Student: A loop phenylalanine stands out at this site on TsaE, the tRNA threonylcarbamoyladenosine biosynthesis protein of Streptomyces coelicolor.

The target sequence is: MRELGRRLAKLLRAGDLVMLSGELGAGKTTLTRGLGEGLGVRGAVTSPTFVIARVHPSLGDGPPLVHVDAYRLSGGLDEMEDLDLDVSLSDSVIVVEWGEGKVEELTEDRLRLRIDRAVGDTADEVRHVTVTGLGERWATADVSVLAG

The starting minibinder, of 77 residues, is: GFYDFEYPFRNEVDNRRVTARFRVDDRGRLVSPRARDEDGDDFRARLRILRFDRRRREVFIRVDYDGFREFARVPAR

Predicted starting complex, target first:
């Protein structure tokens, strides 16, 4: 997951919205940590109690990372405005854990990653990642860097 | 009357613990905000109340410190 996040960062730029879905413990926060490393942002990417969103400034000239945990959000534009997501999108990379059904009003251009565990005891460490690019931003994007 | 809140967090610059304590009055206004680090020294942070849910006894806050911005949903004490 962490290396996948670092590879994903190479595809991303300011204005991109990434939505992560999957069960608790599937690897969403670990992937986001790798993403933050690849973007060169300051601060640890974690999911502390009470925290809904955190803005990680860049250590260099790259975009900041806005990390949102939407598990307890209802969704809709009012909550997105409360988090400054509508104004942050143009200059940031936004990653939303549990974002499906909650943040689609921000932009039509979205990258979705669904992380599923394989069934059975012997496959407990195996993950299947389904990548779906939405909107014109992703219509012809080469996501092959996410392989391996 | 008043609702009391305590928001513990870690300063992402030096990984030290910080505790913000504050109240919300009958009108939903922020009262007496104070943040202190783990040594008891005053810590510079700006707190704003974004929403106050009296029914759930929760507050949605924004905290700015040292270039970081956090958003949290904090239950009353």
């Amino acid at each position: 997951m962490r290396e996948l996040g670092r590879r994903l960062a190479k595809l991303l730029r300011a204005g991109d919205l990434v939505m992560l879905s999957g069960e608790l413990g599937a690897g969403k926060t670990t992937l986001t940590r790798g993403l933050g490393e690849g973007l060169g942002v300051r601060g640890a990417v974690t999911s502390p109690t009470f925290v809904i969103a955190r803005v990680h400034p860049s250590l260099g000239d790259g975009p900041p990372l806005v990390h949102v945990d939407a598990y307890r959000l209802s969704g809709g534009l009012d909550e997105m405005e409360d988090l400054d997501l509508d104004v942050s999108l143009s200059d940031s990379v936004i990653v939303v854990e549990w974002g499906e059904g909650k943040v689609e009003e921000l932009t039509e251009d979205r990258l979705r990653l669904r992380i599923d565990r394989a069934v059975g005891d012997t496959a407990d460490e195996v993950r299947h990642v389904t990548v779906t690019g939405l909107g014109e931003r992703w219509a012809t994007a080469d996501v092959s860097v996410l392989a391996g | 009357g008043f609702y009391d809140f305590e928001y513990p967090f870690r300063n992402e610059v030096d990984n030290r613990r910080v505790t913000a304590r504050f109240r919300v009055d009958d009108r939903g206004r922020l009262v007496s905000p104070r943040a202190r680090d783990e040594d008891g020294d005053d810590f510079r942070a700006r707190l704003r109340i974004l929403r106050f849910d009296r029914r759930r006894r929760e507050v949605f806050i924004r905290v700015d410190y040292d270039g970081f911005r956090e958003f949290a949903r904090v239950p009353a004490r």

How does the binder meet that ring?

Tutor: The structures and binding outcomes here are all computed, and none has been measured. The ring is target Phe50, surrounded by binder Tyr7, Pro8, Ala72 and Pro75. Binder Arg69, Phe71 and Arg73 pair backbone to backbone with the target stretch from Phe50 to Val55. Salt bridges to target Arg54, Glu79, Asp82 and Asp84 flank this pairing.

Student: What happens with Gly67Tyr and Arg69Asp together in the binder?

Tutor: Gly67, in a loop, grazes target Arg42 and Pro57, while Arg69 pairs with target Val55 and forms a salt bridge to Asp84. The mutant ranks worse. Its placement is too uncertain to describe contacts. Repulsion from Asp84 or the loss of a flexible glycine could be responsible.

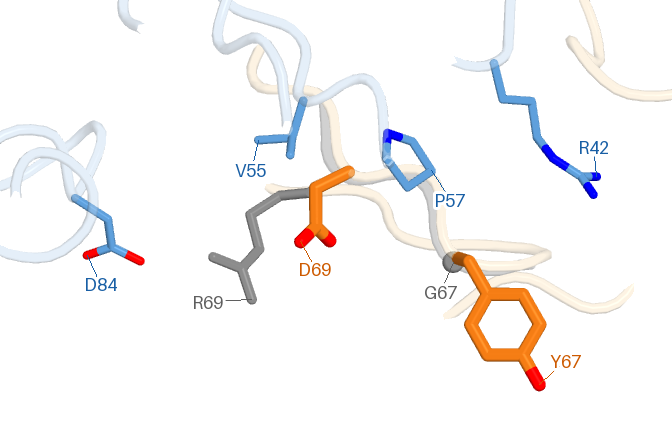
Arg69Asp and Gly67Tyr, with old side chains gray, new ones orange, and target Arg42, Val55, Pro57 and Asp84 blue. Each close-up shows one of several predicted models, with close polar atoms joined by dashes; only those that persist from model to model count as bonds in the text.

Student: What about a larger ring on the pairing strand, Phe68Trp?

Tutor: Phe68 rests against target Arg42, Gly43 and Pro57. The replacement is predicted to be neutral. Tryptophan keeps those neighbours and adds Val55, but packing lost elsewhere on target Arg54 and Asp82 may offset that.

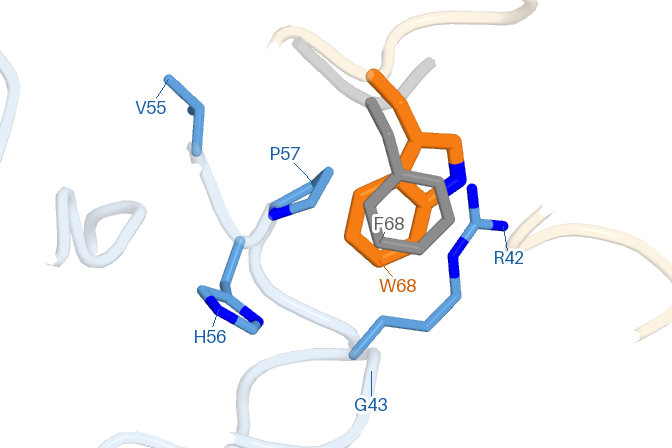
Phe68Trp beside target Arg42, Gly43, Val55 and Pro57.

Student: And Ala72Arg, further along that strand?

Tutor: The alanine touches target Phe50. This mutant ranks about the same. The arginine still meets Phe50 and hydrogen-bonds to its backbone, but binder Tyr7 and Pro8 lose their hold on it, suggesting an even trade.

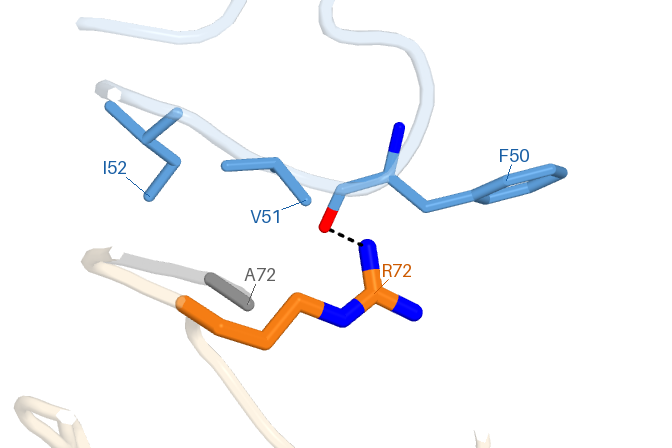
Ala72Arg with target Phe50, Val51 and Ile52.

Student: Does the charge reversal Arg27Asp matter?

Tutor: Arg27 sits in a binder loop without lasting target contact. Predicted binding is essentially unchanged. Aspartate finds no partner either, so the position is probably too remote to count.

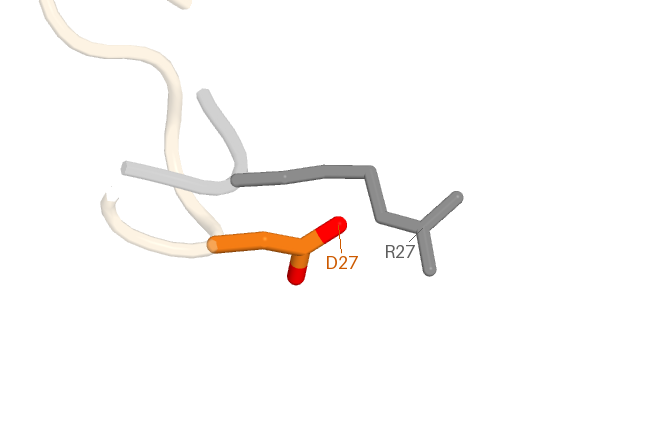
Arg27Asp, with no target residue near enough to draw.

Student: How does Glu70Leu fare?

Tutor: Glu70, on the pairing strand, lies against target Arg54 in a salt bridge. The mutant comes out level. Leucine only brushes target Val51, Ala53 and Arg54, so the bridge seems dispensable here. The starting sequence remains the best design so far.

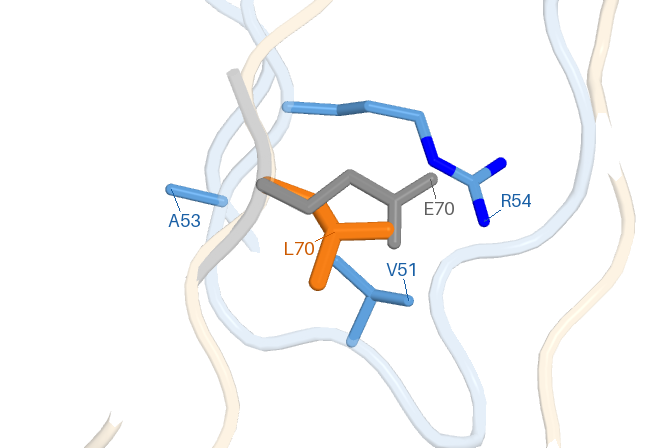
Glu70Leu opposite target Val51, Ala53 and Arg54.

Student: What does the same swap do in a loop, as Glu12Leu?

Tutor: Glu12 also forms a salt bridge with target Arg54, and hydrogen-bonds to the backbone of Ala44. Predicted binding is far stronger, and Leu12 is carried forward. It nestles against target Arg54 and His56, while binder Arg10 gains a backbone hydrogen bond to Arg54 and binder Asp66 a salt bridge to target Arg42. Arginine's carbon chain and histidine's ring probably offer a surface better covered by a nonpolar group than by a carboxylate, which is costly to strip of water.

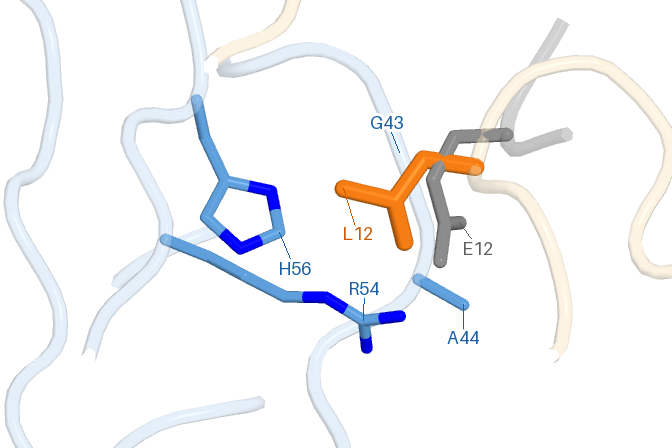
Glu12Leu among target Gly43, Ala44, Arg54 and His56.

Student: Suppose Glu70Tyr and Pro75Phe are added together?

Tutor: Glu70 still bridges to target Arg54, and Pro75, further along the strand, leans on Phe50. The pair comes out behind in the prediction. Tyrosine merely skims target Val51, Ala53 and Arg54, and phenylalanine has no settled contact. Either loss could contribute.

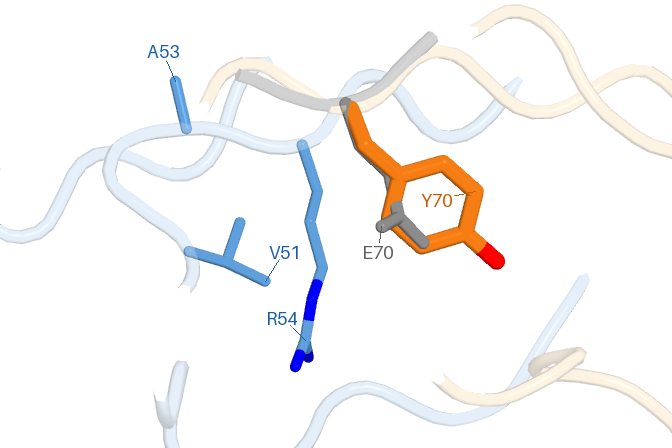
Glu70Tyr near target Val51, Ala53 and Arg54.

Student: And Pro75Val alone?

Tutor: That removes the proline ring from target Phe50, and the modelled interface deteriorates sharply. Valine does not stay on the target, and binder Arg73 loses its backbone pairing with Phe50. Proline's rigidity may hold this end of the strand in position.

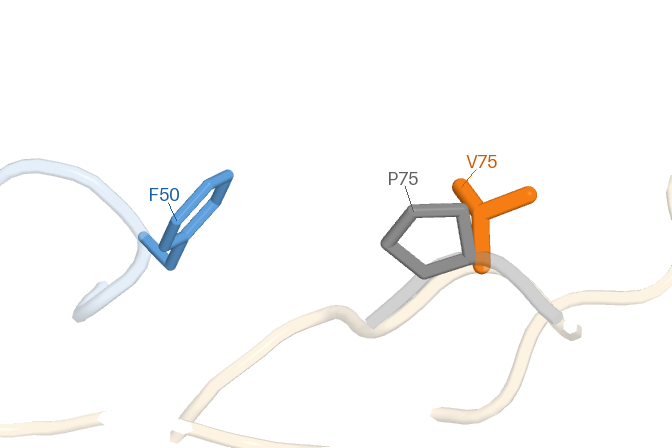
Pro75Val next to target Phe50.

Student: What follows from Arg10Trp?

Tutor: Arg10, on the binder's first strand, has that backbone hydrogen bond to target Arg54. The mutant ranks far worse. Tryptophan makes no persistent contact, and salt bridges to target Asp84 and Arg42 disappear elsewhere. The bulky ring may shift how the binder sits.

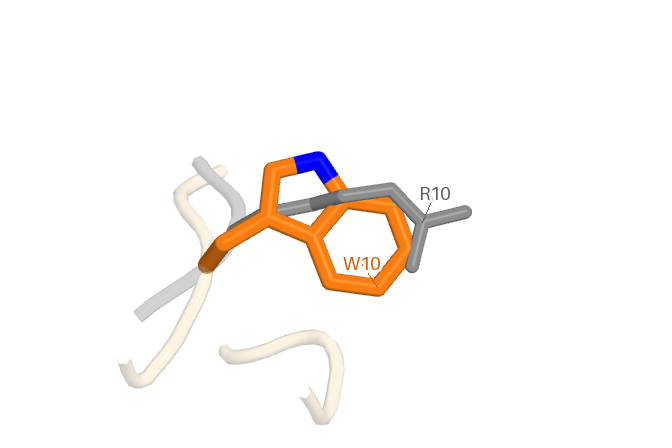
Arg10Trp, with no target residue within drawing range.

Student: How about Phe71Trp, in the middle of the pairing strand?

Tutor: Phe71 pairs with the backbone of target Ile52 and Ala53, its ring against Ala53 and Leu83. The mutant comes out slightly ahead, so Trp71 joins Leu12 in the best design so far. Tryptophan retains those contacts, reaches target Val55 and Asp84, and hydrogen-bonds to the backbone of Asp82. Its broader ring and NH group plausibly supply the small gain.

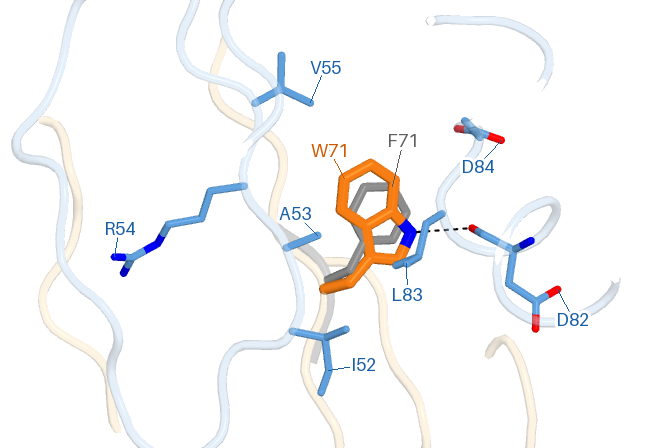
Phe71Trp with target Ala53, Val55, Asp82, Leu83 and Asp84.

Student: Back in the loop, what does Leu12Met do?

Tutor: Leu12 covers target Arg54 and His56. The ranking hardly moves, and leucine stays. Methionine lies on Arg54 without His56, suggesting that another sizeable nonpolar chain can serve.

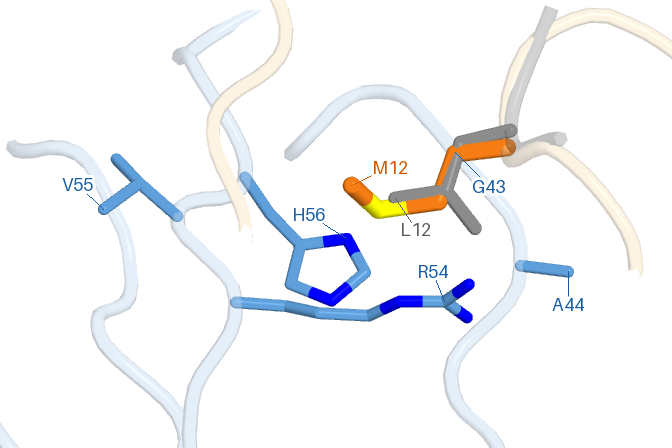
Leu12Met beside target Arg54 and His56.

Student: And Leu12Asp?

Tutor: This puts a charge where leucine meets those same residues, and it is predicted to be deleterious. Aspartate forms a salt bridge with target Arg54, but the packing goes, as does binder Arg10's hydrogen bond. As with glutamate, charge pairing seems worth less here than nonpolar cover.

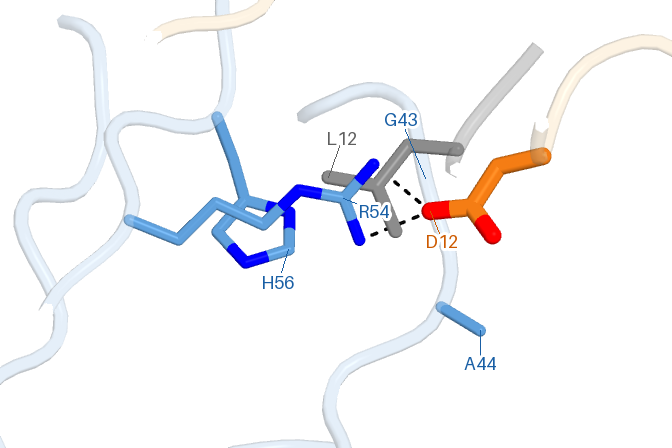
Leu12Asp near target Gly43, Ala44, Arg54 and His56.

Student: What does Glu70Tyr do by itself?

Tutor: It gives up the glutamate's salt bridge to target Arg54, and predicted binding is far weaker. Tyrosine lies against target Val51 and Arg54, binder Leu12 picks up target Gly43 and Ala44, and binder Arg10 loses its bond to Arg54. Since leucine is tolerated at position 70 in the starting design, crowding by the ring is a likelier cause than lost charge alone.

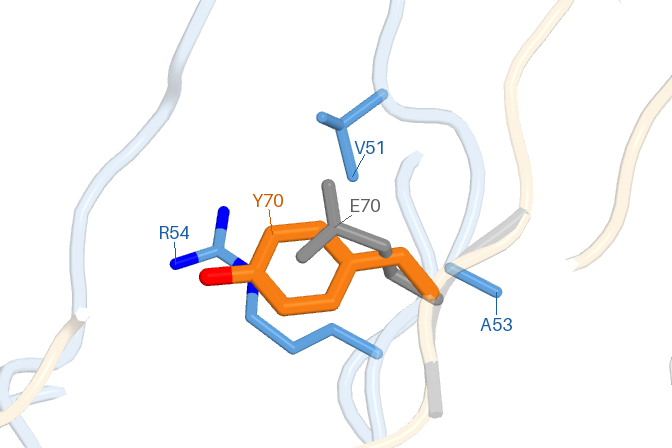
Glu70Tyr facing target Val51, Ala53 and Arg54.

Student: What is the effect of Arg73Gln?

Tutor: Binder Arg73 pairs with target Phe50, rests on Ile52, hydrogen-bonds to the backbone of target Arg72 and bridges to Glu79. The replacement is predicted to be neutral and is not kept. Glutamine preserves only the Phe50 pairing and Ile52 packing, which suggests that those are the contacts that matter.

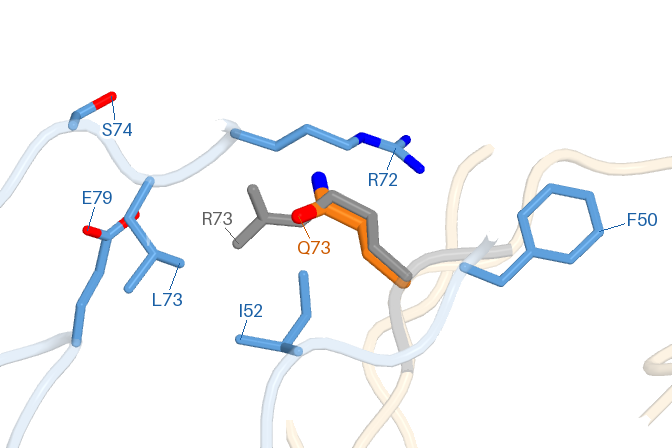
Arg73Gln with target Phe50, Ile52, Arg72 and Glu79.

Student: What if Phe68Ser comes with Arg73Met?

Tutor: Phe68 lies on target Arg42, Gly43 and Pro57, and Arg73 has the contacts just described. The modelled interface improves, and both replacements are carried forward. Serine hydrogen-bonds to target Arg42. Methionine keeps the Phe50 pairing and Ile52 packing, and lies along target Arg72 with a backbone hydrogen bond to it. An uncharged chain may suit that positive neighbour, but neither replacement can be credited alone.

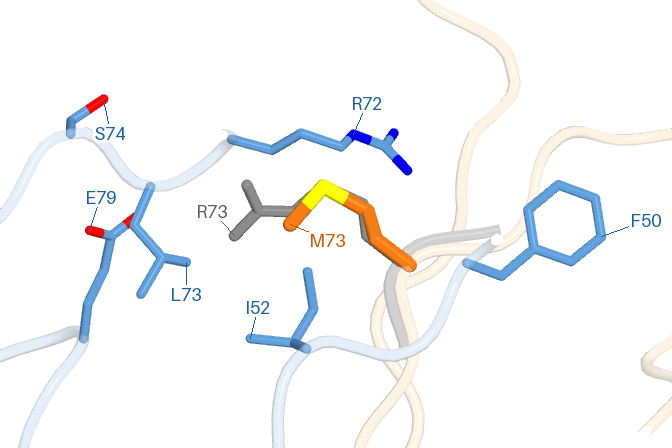
Arg73Met among target Phe50, Ile52, Arg72 and Glu79.

Student: How does the reversal Trp71Phe fare now?

Tutor: Trp71 touches target Ala53, Val55, Leu83 and Asp84 and bonds to Asp82. The mutant ranks about the same, so tryptophan stays. Phenylalanine keeps the backbone pairing and the packing on Ala53 and Leu83. Tryptophan's earlier edge is slight and may depend on the surrounding sequence.

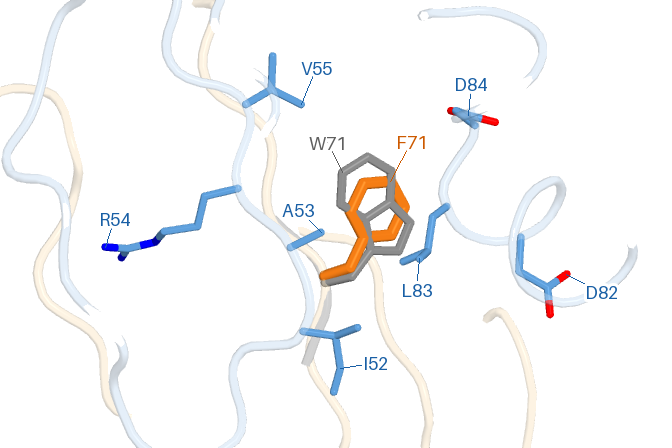
Trp71Phe beside target Ala53, Val55, Asp82, Leu83 and Asp84.

Student: What about Leu12Asp combined with Met73Arg?

Tutor: Leu12 now touches target Gly43, Arg54 and His56, and Met73 lies on target Ile52 and Arg72. Predicted binding is weaker. Aspartate touches Gly43 and bridges to target Arg42, while arginine regains the bridge to target Glu79. Lost packing probably outweighs these charge pairs. Leu12Asp is unfavorable alone in an earlier design, but the arginine's share is unclear.

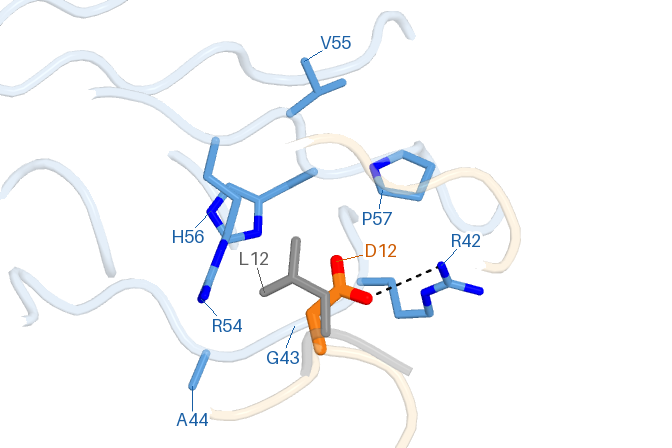
Leu12Asp with target Arg42, Gly43, Arg54 and His56.

Student: And a smaller, polar ring, Trp71His?

Tutor: Tryptophan spans from target Ala53 and Val55 across to Leu83 and Asp84. The prediction shows no real difference, and histidine is not adopted. It maintains the backbone pairing, the Leu83 packing and the bond to Asp82, and adds a hydrogen bond to Asp84, perhaps compensating for its smaller surface.

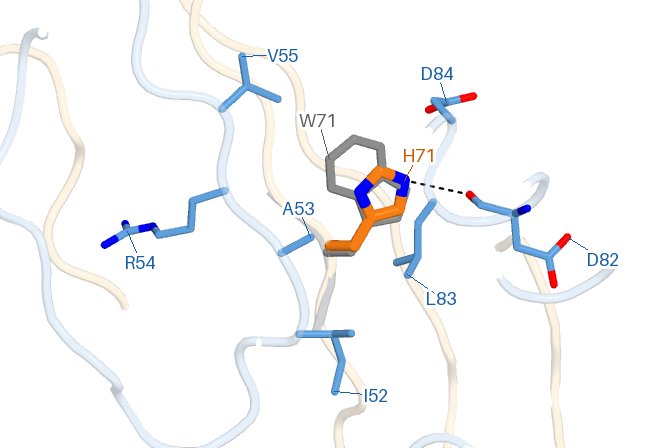
Trp71His near target Ala53, Asp82, Leu83 and Asp84.

Student: Does branching the chain with Met73Ile change anything?

Tutor: Met73 pairs with target Phe50 and contacts target Ile52 and Arg72. The mutant comes out level, leaving methionine in place. Isoleucine reproduces those contacts, so the exact shape seems unimportant.

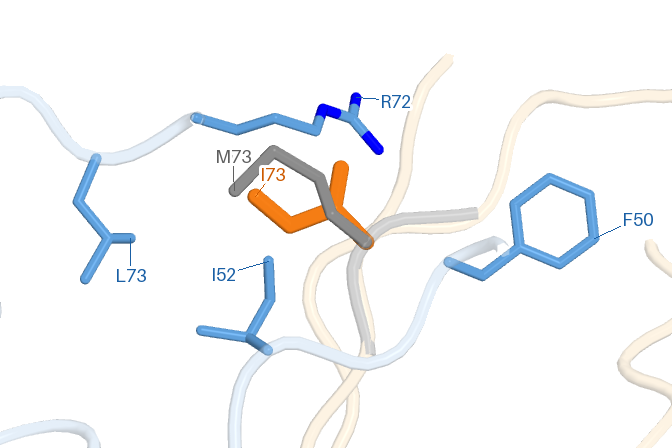
Met73Ile beside target Phe50, Ile52 and Arg72.

Student: Which design is best overall?

Tutor: The one carrying Glu12Leu, Phe68Ser, Phe71Trp and Arg73Met. It ranks far better than the start, and its interface is predicted with confidence.

Its sequence is: GFYDFEYPFRNLVDNRRVTARFRVDDRGRLVSPRARDEDGDDFRARLRILRFDRRRREVFIRVDYDGSREWAMVPAR

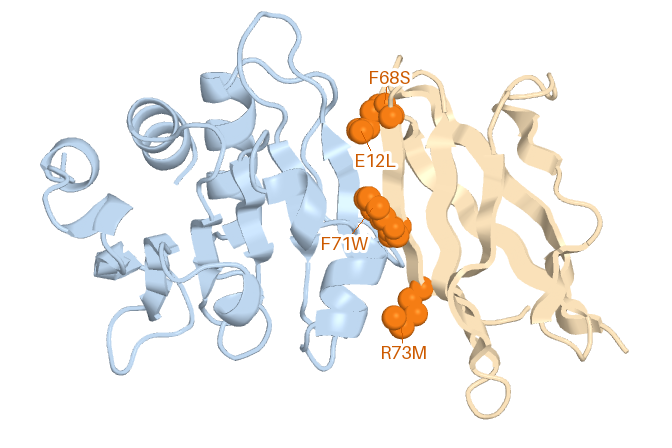
The whole final complex, with the target pale blue, the binder pale orange and side chains that differ from the start as orange spheres.

Student: So what does this target want from a binder?

Tutor: The predictions favor a strand whose positions 69, 71 and 73 pair with the target backbone from Phe50 to Val55, with Pro75 against Phe50. The clearest gain comes from a nonpolar chain at binder position 12, leucine or methionine, over target Arg54. At binder position 71 they favor a ring against target Leu83, with tryptophan at most slightly ahead. Position 73 accepts varied chains that reach target Ile52, and methionine or isoleucine there ranks best in company with Ser68.

They also favor keeping binder Arg10 and, less certainly, Gly67 and Arg69, which are only changed together. The things to avoid are an acid at 12, tryptophan at 10, tyrosine at 70 and the loss of proline at 75. A salt bridge gained at the expense of packing is generally predicted to be a poor exchange on this surface.